# Editing a minibinder against a bacterial YhcG N-terminal domain-containing protein

The binder covers a largely helical surface of its target, a bacterial YhcG N-terminal domain-containing protein. Aliphatic and aromatic side chains form a hydrophobic patch there, bordered by lysines, arginines and glutamates.

Target sequence: MVEVYWEIGRKIVEGEQRGKERAEYSKEIIKNLSKELTEEFGKGFSRRTLWEMRKLYVYFSDYERVRTLFAQLTWSHFQKVLRVSDEKARIFYLTEAAENMWSVRTLDRNISTLYYNRIIASIDKKNVENEMKEKTKKLQVEEFIKNPVVLEFLDLPTNMSYTEMN

Starting binder sequence: SYEILKAFGSRVAANPYAQKSPEQQAEADADADNSDGEHGGLLPSEIDLFLQLLSEVKQVLLRFGEEEARAQ

A model of the two together, with the target as the first chain:
């Protein structure tokens, strides 16, 4: 089901690009798309849901990097993550939710209580303490081991780097 | 076929993971209400582009519906 929402989001973004001459076009196509799909299929195609599908595609445009997460998590999990503006935090929350089988409620609570920020602060404190006591080699090993999935996402191809630069 | 499209599209629209509180449902209803009629707010030159987009979204629904039917 998440893949369906991602593909619809892709079509919305591609459709916006075809009509980019007028800024209001993006809003008007979502409004009209919601009307047509709701009339034909039912209320699950609200404007808000279509905007969320669009945002899903924008945030996760490299499908191959998130394909496993789409299979492991529900739309409601992704829906909660869409409010998280930091890309590293989004990947962290989805990865943790999949690995620890968090419910949507648990994921939502951990986002609201800034769990990612607390983990990052704890790592920084440990690294400072180790630097005072230990030689550089041990600090480097702990950083690479601690979150291998997040590190893998940070080494994304040039396309992600290009997006970050702009 | 249209039967596959209608069945799958309706199931996506009825997705239980998209359930809303009464407040969220009222907000969604307001968002989905009262267009100015057919394709309101689109310029005449934009209507063809919009119809292309609508067709492509329905093709997505049809594709996934067909894939699901084959997996039975």
């Amino acid at each position: 089901m998440v893949e369906v929402y991602w593909e619809i989001g892709r079509k919305i973004v591609e459709g916006e690009q075809r009509g980019k001459e007028r800024a209001e076009y993006s809003k008007e196509i979502i409004k009209n798309l919601s009307k047509e799909l709701t009339e034909e299929f039912g209320k699950g195609f609200s404007r808000r849901t279509l905007w969320e599908m669009r945002k899903l595609y924008v945030y996760f445009s490299d499908y191959e990097r998130v394909r496993t997460l789409f299979a492991q998590l529900t739309w409601s999990h992704f829906q909660k993550v869409l409010r998280v503006s930091d890309e590293k935090a989004r990947i962290f929350y989805l990865t943790e939710a999949a690995e620890n089988m968090w419910s949507v409620r648990t994921l939502d609570r951990n986002i609201s209580t800034l769990y990612y920020n607390r983990i990052i602060a704890s790592i920084d404190k440990k690294n400072v303490e180790n630097e005072m006591k230990e030689k550089t080699k041990k600090l480097q090993v702990e950083e690479f081991i601690k979150n291998p999935v997040v590190l893998e996402f940070l080494d994304l191809p040039t396309n992600m780097s290009y997006t970050e630069m702009n | 076929s249209y039967e596959i499209l209608k069945a799958f599209g309706s199931r996506v629209a009825a997705n239980p993971y998209a359930q809303k509180s009464p407040e969220q449902q009222a907000e969604a209803d307001a968002d989905a209400d009262n267009s100015d009629g057919e394709h309101g707010g689109l310029l005449p030159s934009e209507i063809d582009l919009f119809l292309q987009l609508l067709s492509e979204v329905k093709q997505v629904l049809l594709r996934f519906g067909e894939e699901e039917a084959r997996a039975q």

The 72-residue binder has three helices. Helix 1 lies against target V4, F41 and F45, helix 2 meets target K43, R47 and R48, and helix 3 covers target I29, L33 and L37. Target residues are labelled as such throughout, and all others belong to the binder.

All structures and effects on binding are computed in silico rather than measured. Each mutant is compared with the parent sequence, the best design so far, and its edits are carried forward only if it ranks better.

## Mutant 1: A13P and L42F

Together, A13P and L42F are predicted to impair binding severely. In helix 1, A13 rests on target F41, G42 and F45 and shares a backbone hydrogen bond with target G44. Proline keeps none of this, and the pose shifts, while the loop residue F42 adds target I29 to leucine's contacts. Helix distortion by proline is a plausible cause, though neither edit is tested alone.

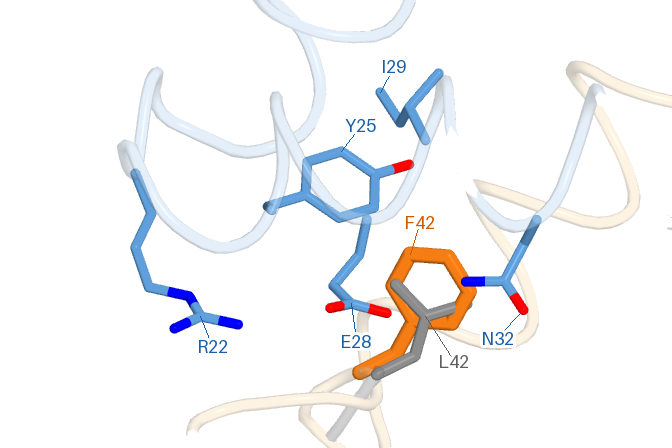
L42F beside target Y25, E28, I29 and N32, with the old side chain gray, the new one orange and target residues blue. Throughout, dashed lines are the polar contacts of just the one model drawn; the text goes by what most predictions agree on, which may be fewer bonds.

## Mutant 2: K6R

K6R, in helix 1, ranks worse. Arginine preserves lysine's hydrogen bond to the backbone of target E40 but no longer lies against target F41, and V12 and A13 also lose contacts. The broader guanidinium group may fit this spot less well.

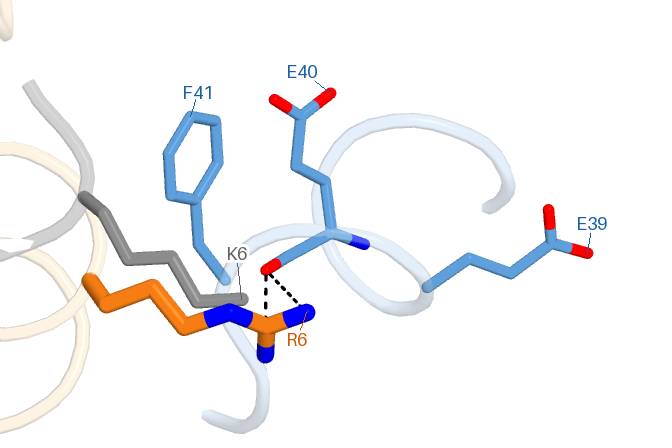
K6R with target E39, E40 and F41.

## Mutant 3: H39F

H39F leaves predicted affinity about the same. This loop position trades a hydrogen bond to target E36 for packing against it, suggesting that the bond contributes little.

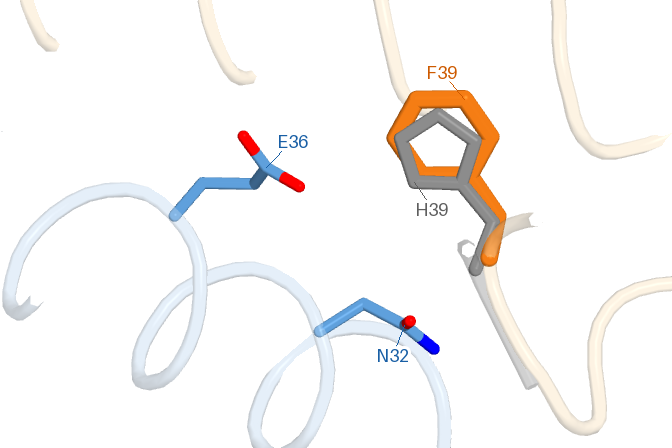
H39F with target N32 and E36.

## Mutant 4: G9N

The G9N mutant is expected to be a weaker binder. In helix 1, glycine only grazes target F41 and F45, and asparagine finds no lasting partner. The pose shifts, and L5 and K6 leave target F41, perhaps because there is little room for a side chain at position 9.

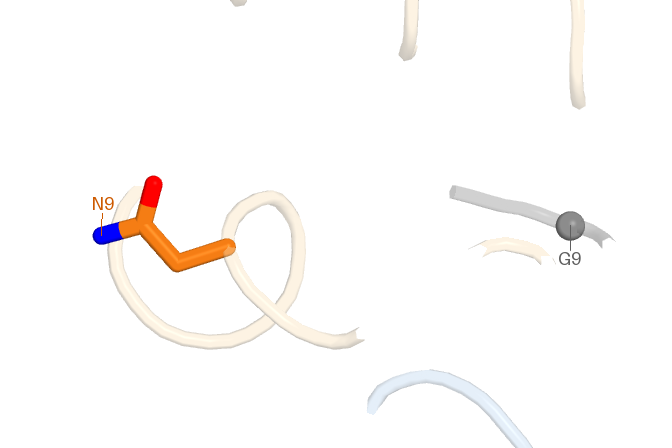
G9N, with the old binder laid onto the new pose and no target residue close enough to draw.

## Mutant 5: E56S

With E56S, in helix 3, predicted affinity decreases. Serine still touches target K11 but gives up both a salt bridge to target R18 and a like-charge approach to target E14. K6 and A13, in helix 1, also lose contacts, so the cost cannot be pinned on the salt bridge.

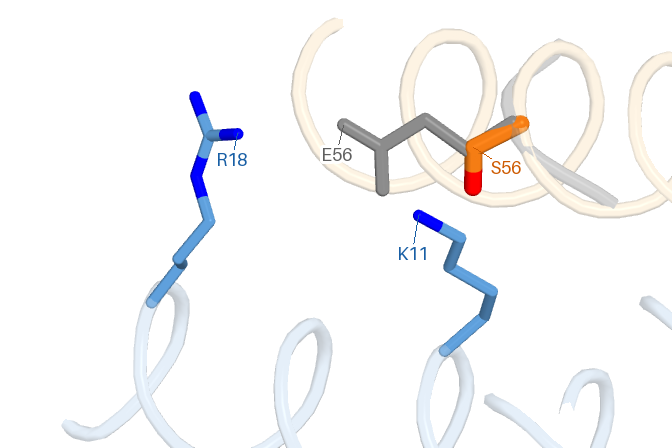
E56S with target K11 and R18.

## Mutant 6: L49Y and L53M

The helix 3 pair L49Y and L53M underperforms in silico. Y49 keeps target R18 and adds target G19, while M53 extends beyond target K11 and I29 to target I12, G15 and L33. However, the pose shifts, and K6 and V12 lose contacts. The larger or longer side chains may unseat the binder.

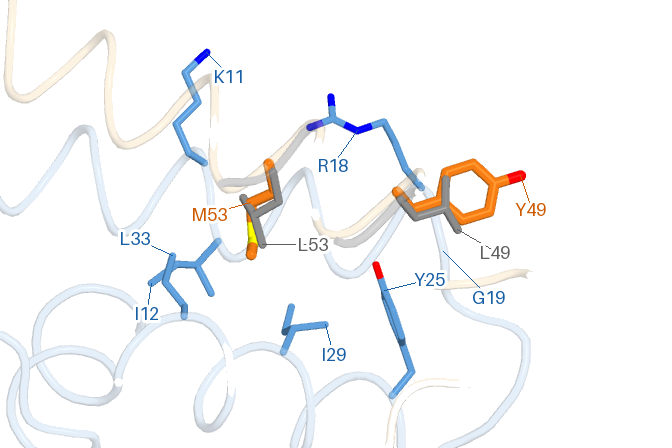
L49Y and L53M with target K11, I12, R18, G19, I29 and L33.

## Mutant 7: Q52G and F64Y

Combining Q52G and F64Y, both in helix 3, is predicted to impair binding. Glycine loses glutamine's contact with target R18. Tyrosine retains target V4 but exchanges target E3 and E7 for target M1, and in the shifted pose L5 and K6 leave target F41. Either a more flexible helix or the added hydroxyl could be responsible.

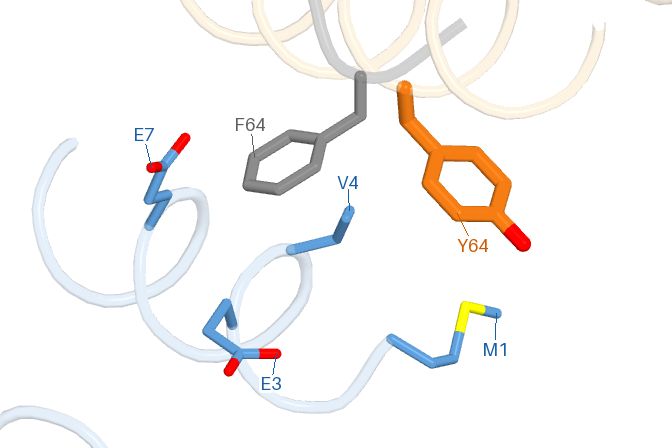
F64Y with target M1, E3, V4 and E7.

## Mutant 8: Q19E and K20M

Q19E with K20M is predicted to improve binding, and this mutant becomes the parent sequence. At the end of helix 1, Q19 has no stable partner, whereas E19 hydrogen bonds to target S76. In the adjoining loop, K20 skims target S46, and M20 also brushes target K43 and T49.

A carboxylate is a good acceptor for a serine hydroxyl, and removing lysine may ease repulsion near target K43. Neither edit can take the credit alone. The gain comes despite the loss of A13's backbone hydrogen bond to target G44.

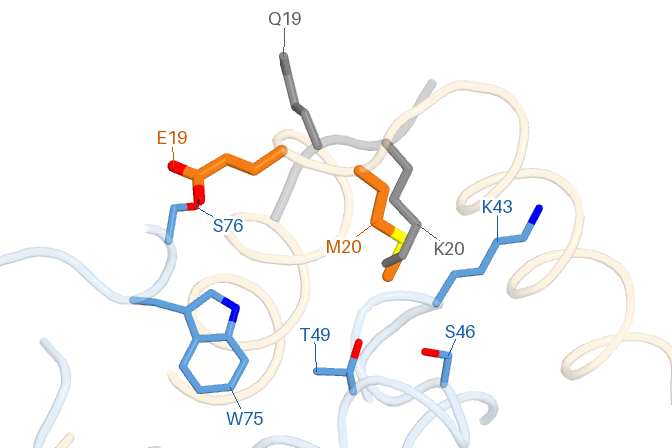
Q19E and K20M with target K43, S46, T49, W75 and S76.

## Mutant 9: P16L

Predicted affinity increases with P16L, which joins the parent sequence. Proline, in helix 1, touches target Y5, T49 and W75. Leucine keeps these and also reaches target G44, F45 and M53, while M20 settles against target G44. The longer, branched side chain probably fills this largely hydrophobic pocket more completely, and it may also suit the helix better.

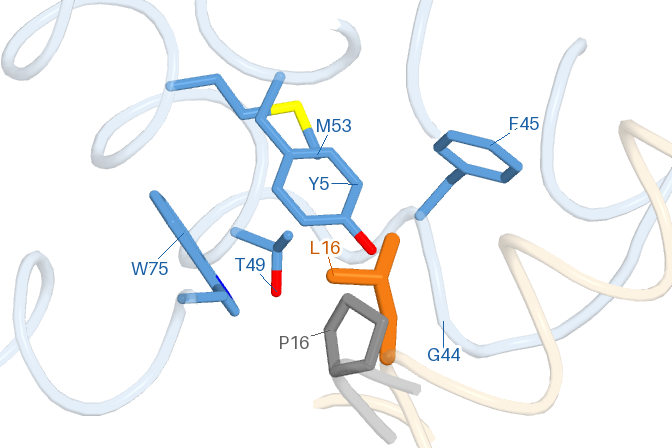
P16L with target Y5, G44, F45, T49, M53 and W75.

## Mutant 10: L43F and E56Q

L43F plus E56Q ranks about level with the parent sequence. In the loop before helix 3, phenylalanine leans on target R22 as leucine does. Q56 stays on target K11 but sheds both the attraction to target R18 and the repulsion from target E14, which may offset each other.

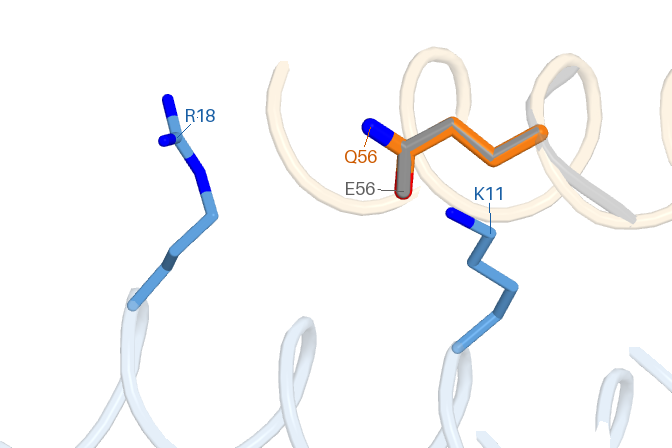
E56Q with target K11 and R18.

## Mutant 11: L49A

Shortening a helix 3 side chain with L49A has little effect on predicted binding. Leucine lies against target R18, whereas alanine merely grazes target Y25, so the leucine contact appears dispensable.

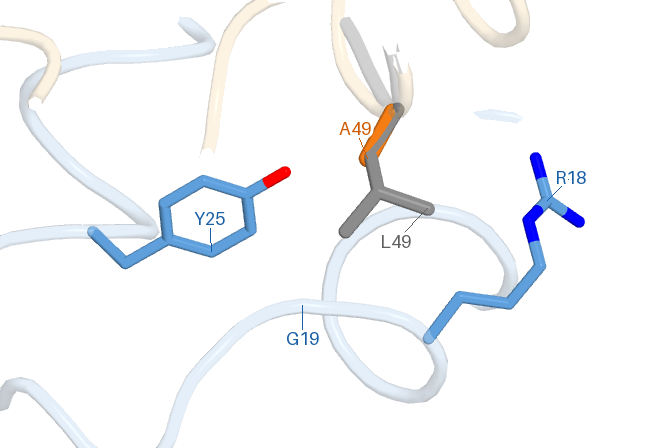
L49A with target R18, G19 and Y25.

## Mutant 12: A13W and K58Y

A13W with K58Y is expected to give a weaker binder. Tryptophan keeps alanine's partners, adds target K43 and G44, and hydrogen bonds to the backbone of target G42. In helix 3, Y58 replaces a salt bridge to target E40 with packing on target L37 and F41. Meanwhile, L54 loses target L33 and L37. The large rings may disturb existing packing, but their separate effects are unknown.

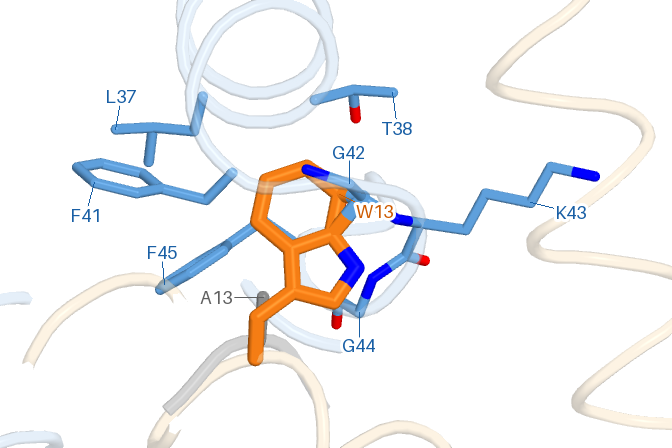
A13W with target F41, G42, K43, G44 and F45.

## Mutant 13: V57L

V57L performs much like the parent sequence in silico. This helix 3 position keeps target I8 and L33 and swaps target L37 for target K11. The site seems to accept either aliphatic residue.

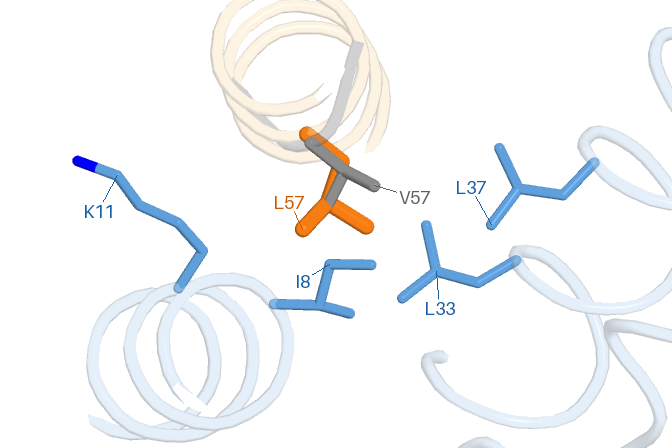
V57L with target I8, K11, L33 and L37.

## Mutant 14: D31W and E56Q

Predicted affinity holds steady with D31W and E56Q. In helix 2, D31 forms a salt bridge with target R47 and a hydrogen bond to its backbone. Tryptophan loses both, but lies along target K31, K35 and R47 and hydrogen bonds to target S34. Q56 turns the salt bridge with target R18 into a hydrogen bond. Gains and losses may cancel.

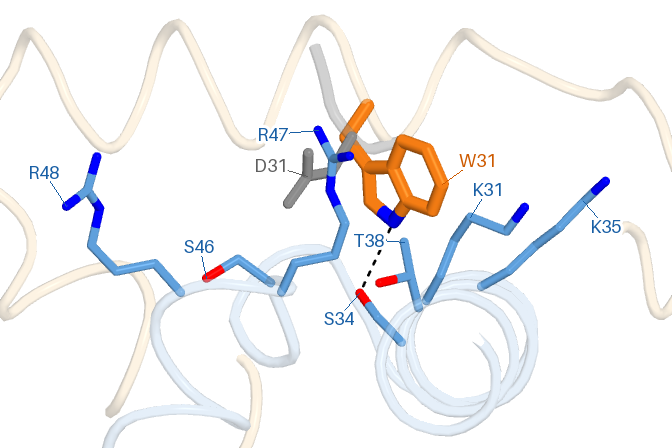
D31W with target K31, S34, K35 and R47.

## Mutant 15: D31E

D31E ranks alongside the parent sequence. Glutamate still touches target R47 and hydrogen bonds to its backbone, but the salt bridge disappears, suggesting that this charge pair is not essential.

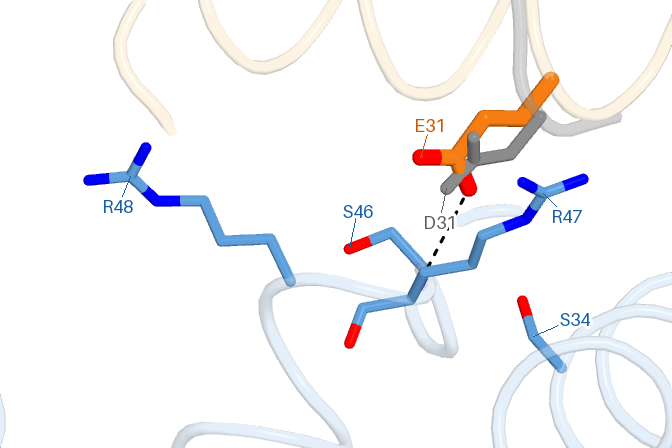
D31E with target S34, S46, R47 and R48.

## Mutant 16: H39Y

H39Y is predicted to neither improve nor impair binding. In this parent sequence, the loop histidine only brushes target N32 and E36, and tyrosine does likewise.

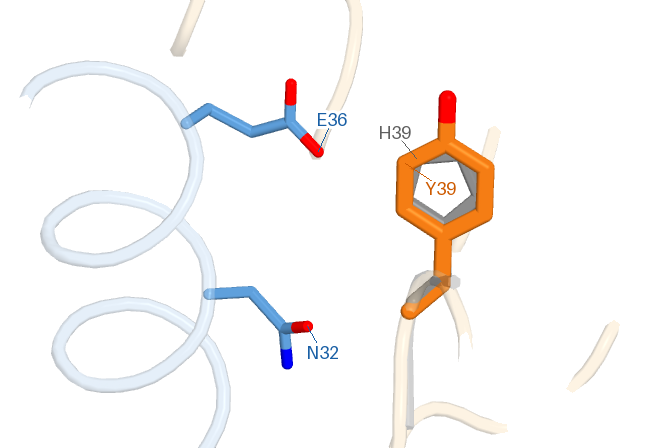
H39Y with target N32 and E36.

## Mutant 17: E56A and R63V

The mutant carrying E56A and R63V is expected to bind about as well as the parent sequence. A56 keeps target K11 but loses the salt bridge to target R18, and V63 loses arginine's bridge to target E7. These helix 3 charge pairs may add little because water competes for them.

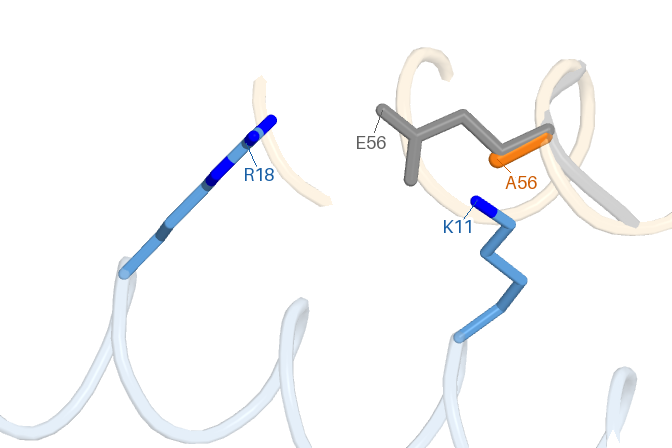
E56A with target K11 and R18.

## Mutant 18: V12Y

V12Y makes no clear difference in silico. In helix 1, valine contacts target M1 and F45. Tyrosine instead meets target V4, which F8 gives up, so the packing seems simply to be redistributed.

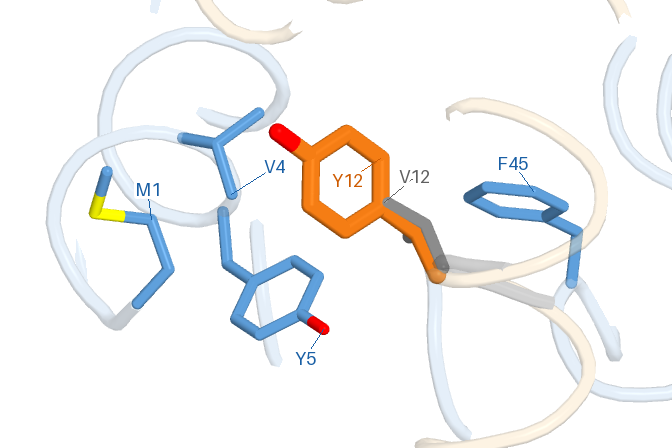
V12Y with target M1, V4, Y5 and F45.

## Mutant 19: L5V

With L5V, predicted affinity is essentially unchanged. Leucine, early in helix 1, rests on target F41, which the shorter valine scarcely reaches. Close packing from this position appears optional.

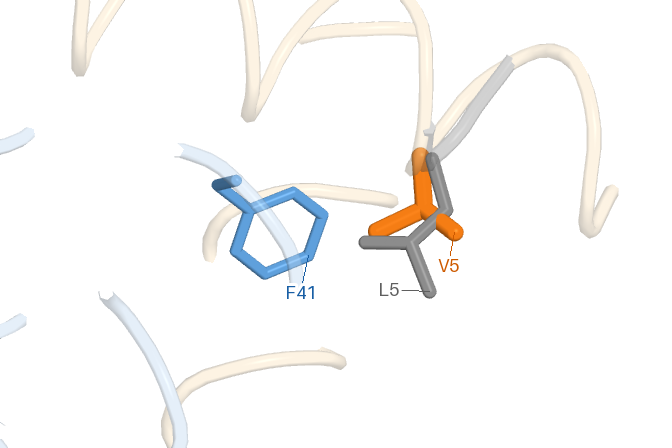
L5V with target F41.

## The design with P16L, Q19E and K20M

The best design overall is mutant 9, which carries P16L, Q19E and K20M. It ranks far better than the starting binder, and its interface is predicted with confidence.

Final binder sequence: SYEILKAFGSRVAANLYAEMSPEQQAEADADADNSDGEHGGLLPSEIDLFLQLLSEVKQVLLRFGEEEARAQ

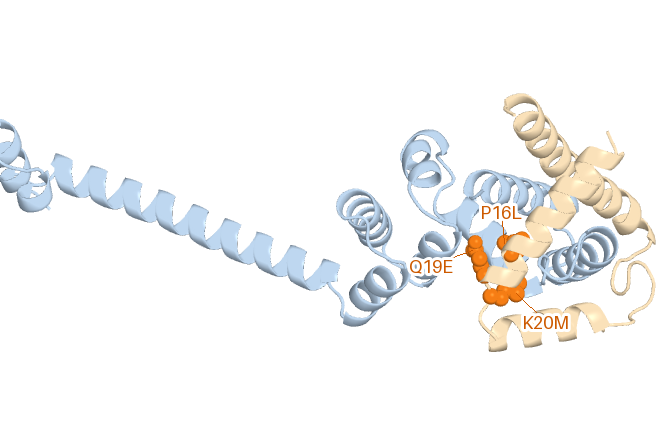
The final complex, with the target pale blue, the binder pale orange and the side chains changed by P16L, Q19E and K20M as orange spheres.

## What this target wants from a binder

The predictions favor leucine at binder position 16, reaching the pocket formed by target Y5, F45, M53 and W75. This is the only gain isolated to a single edit. Nearby, they favor the combination of E19, a hydrogen bond acceptor for target S76, and uncharged M20.

In the models, F50, L53, L54, V57 and L61 cover the hydrophobic patch from helix 3, while F8, V12 and A13 do so from helix 1. Nonpolar side chains suit these positions, with some freedom of size at 12 and 57. Lysine is preferred to arginine at 6, and glycine to asparagine at 9. Positions 5, 31, 39, 43 and 63 tolerate the replacements tried. At 56, serine ranks worse, although glutamine and alanine are tolerated in paired edits on a later parent sequence.

The predictions argue against disturbing how helix 1 sits on target E40 through F45, since most mutants that rank worse lose contacts there. Proline or tryptophan at 13, glycine at 52, methionine at 53 and tyrosine at 49, 58 or 64 also warrant caution, though each appears only in a pair. Extra contacts from a larger side chain do not by themselves raise predicted affinity.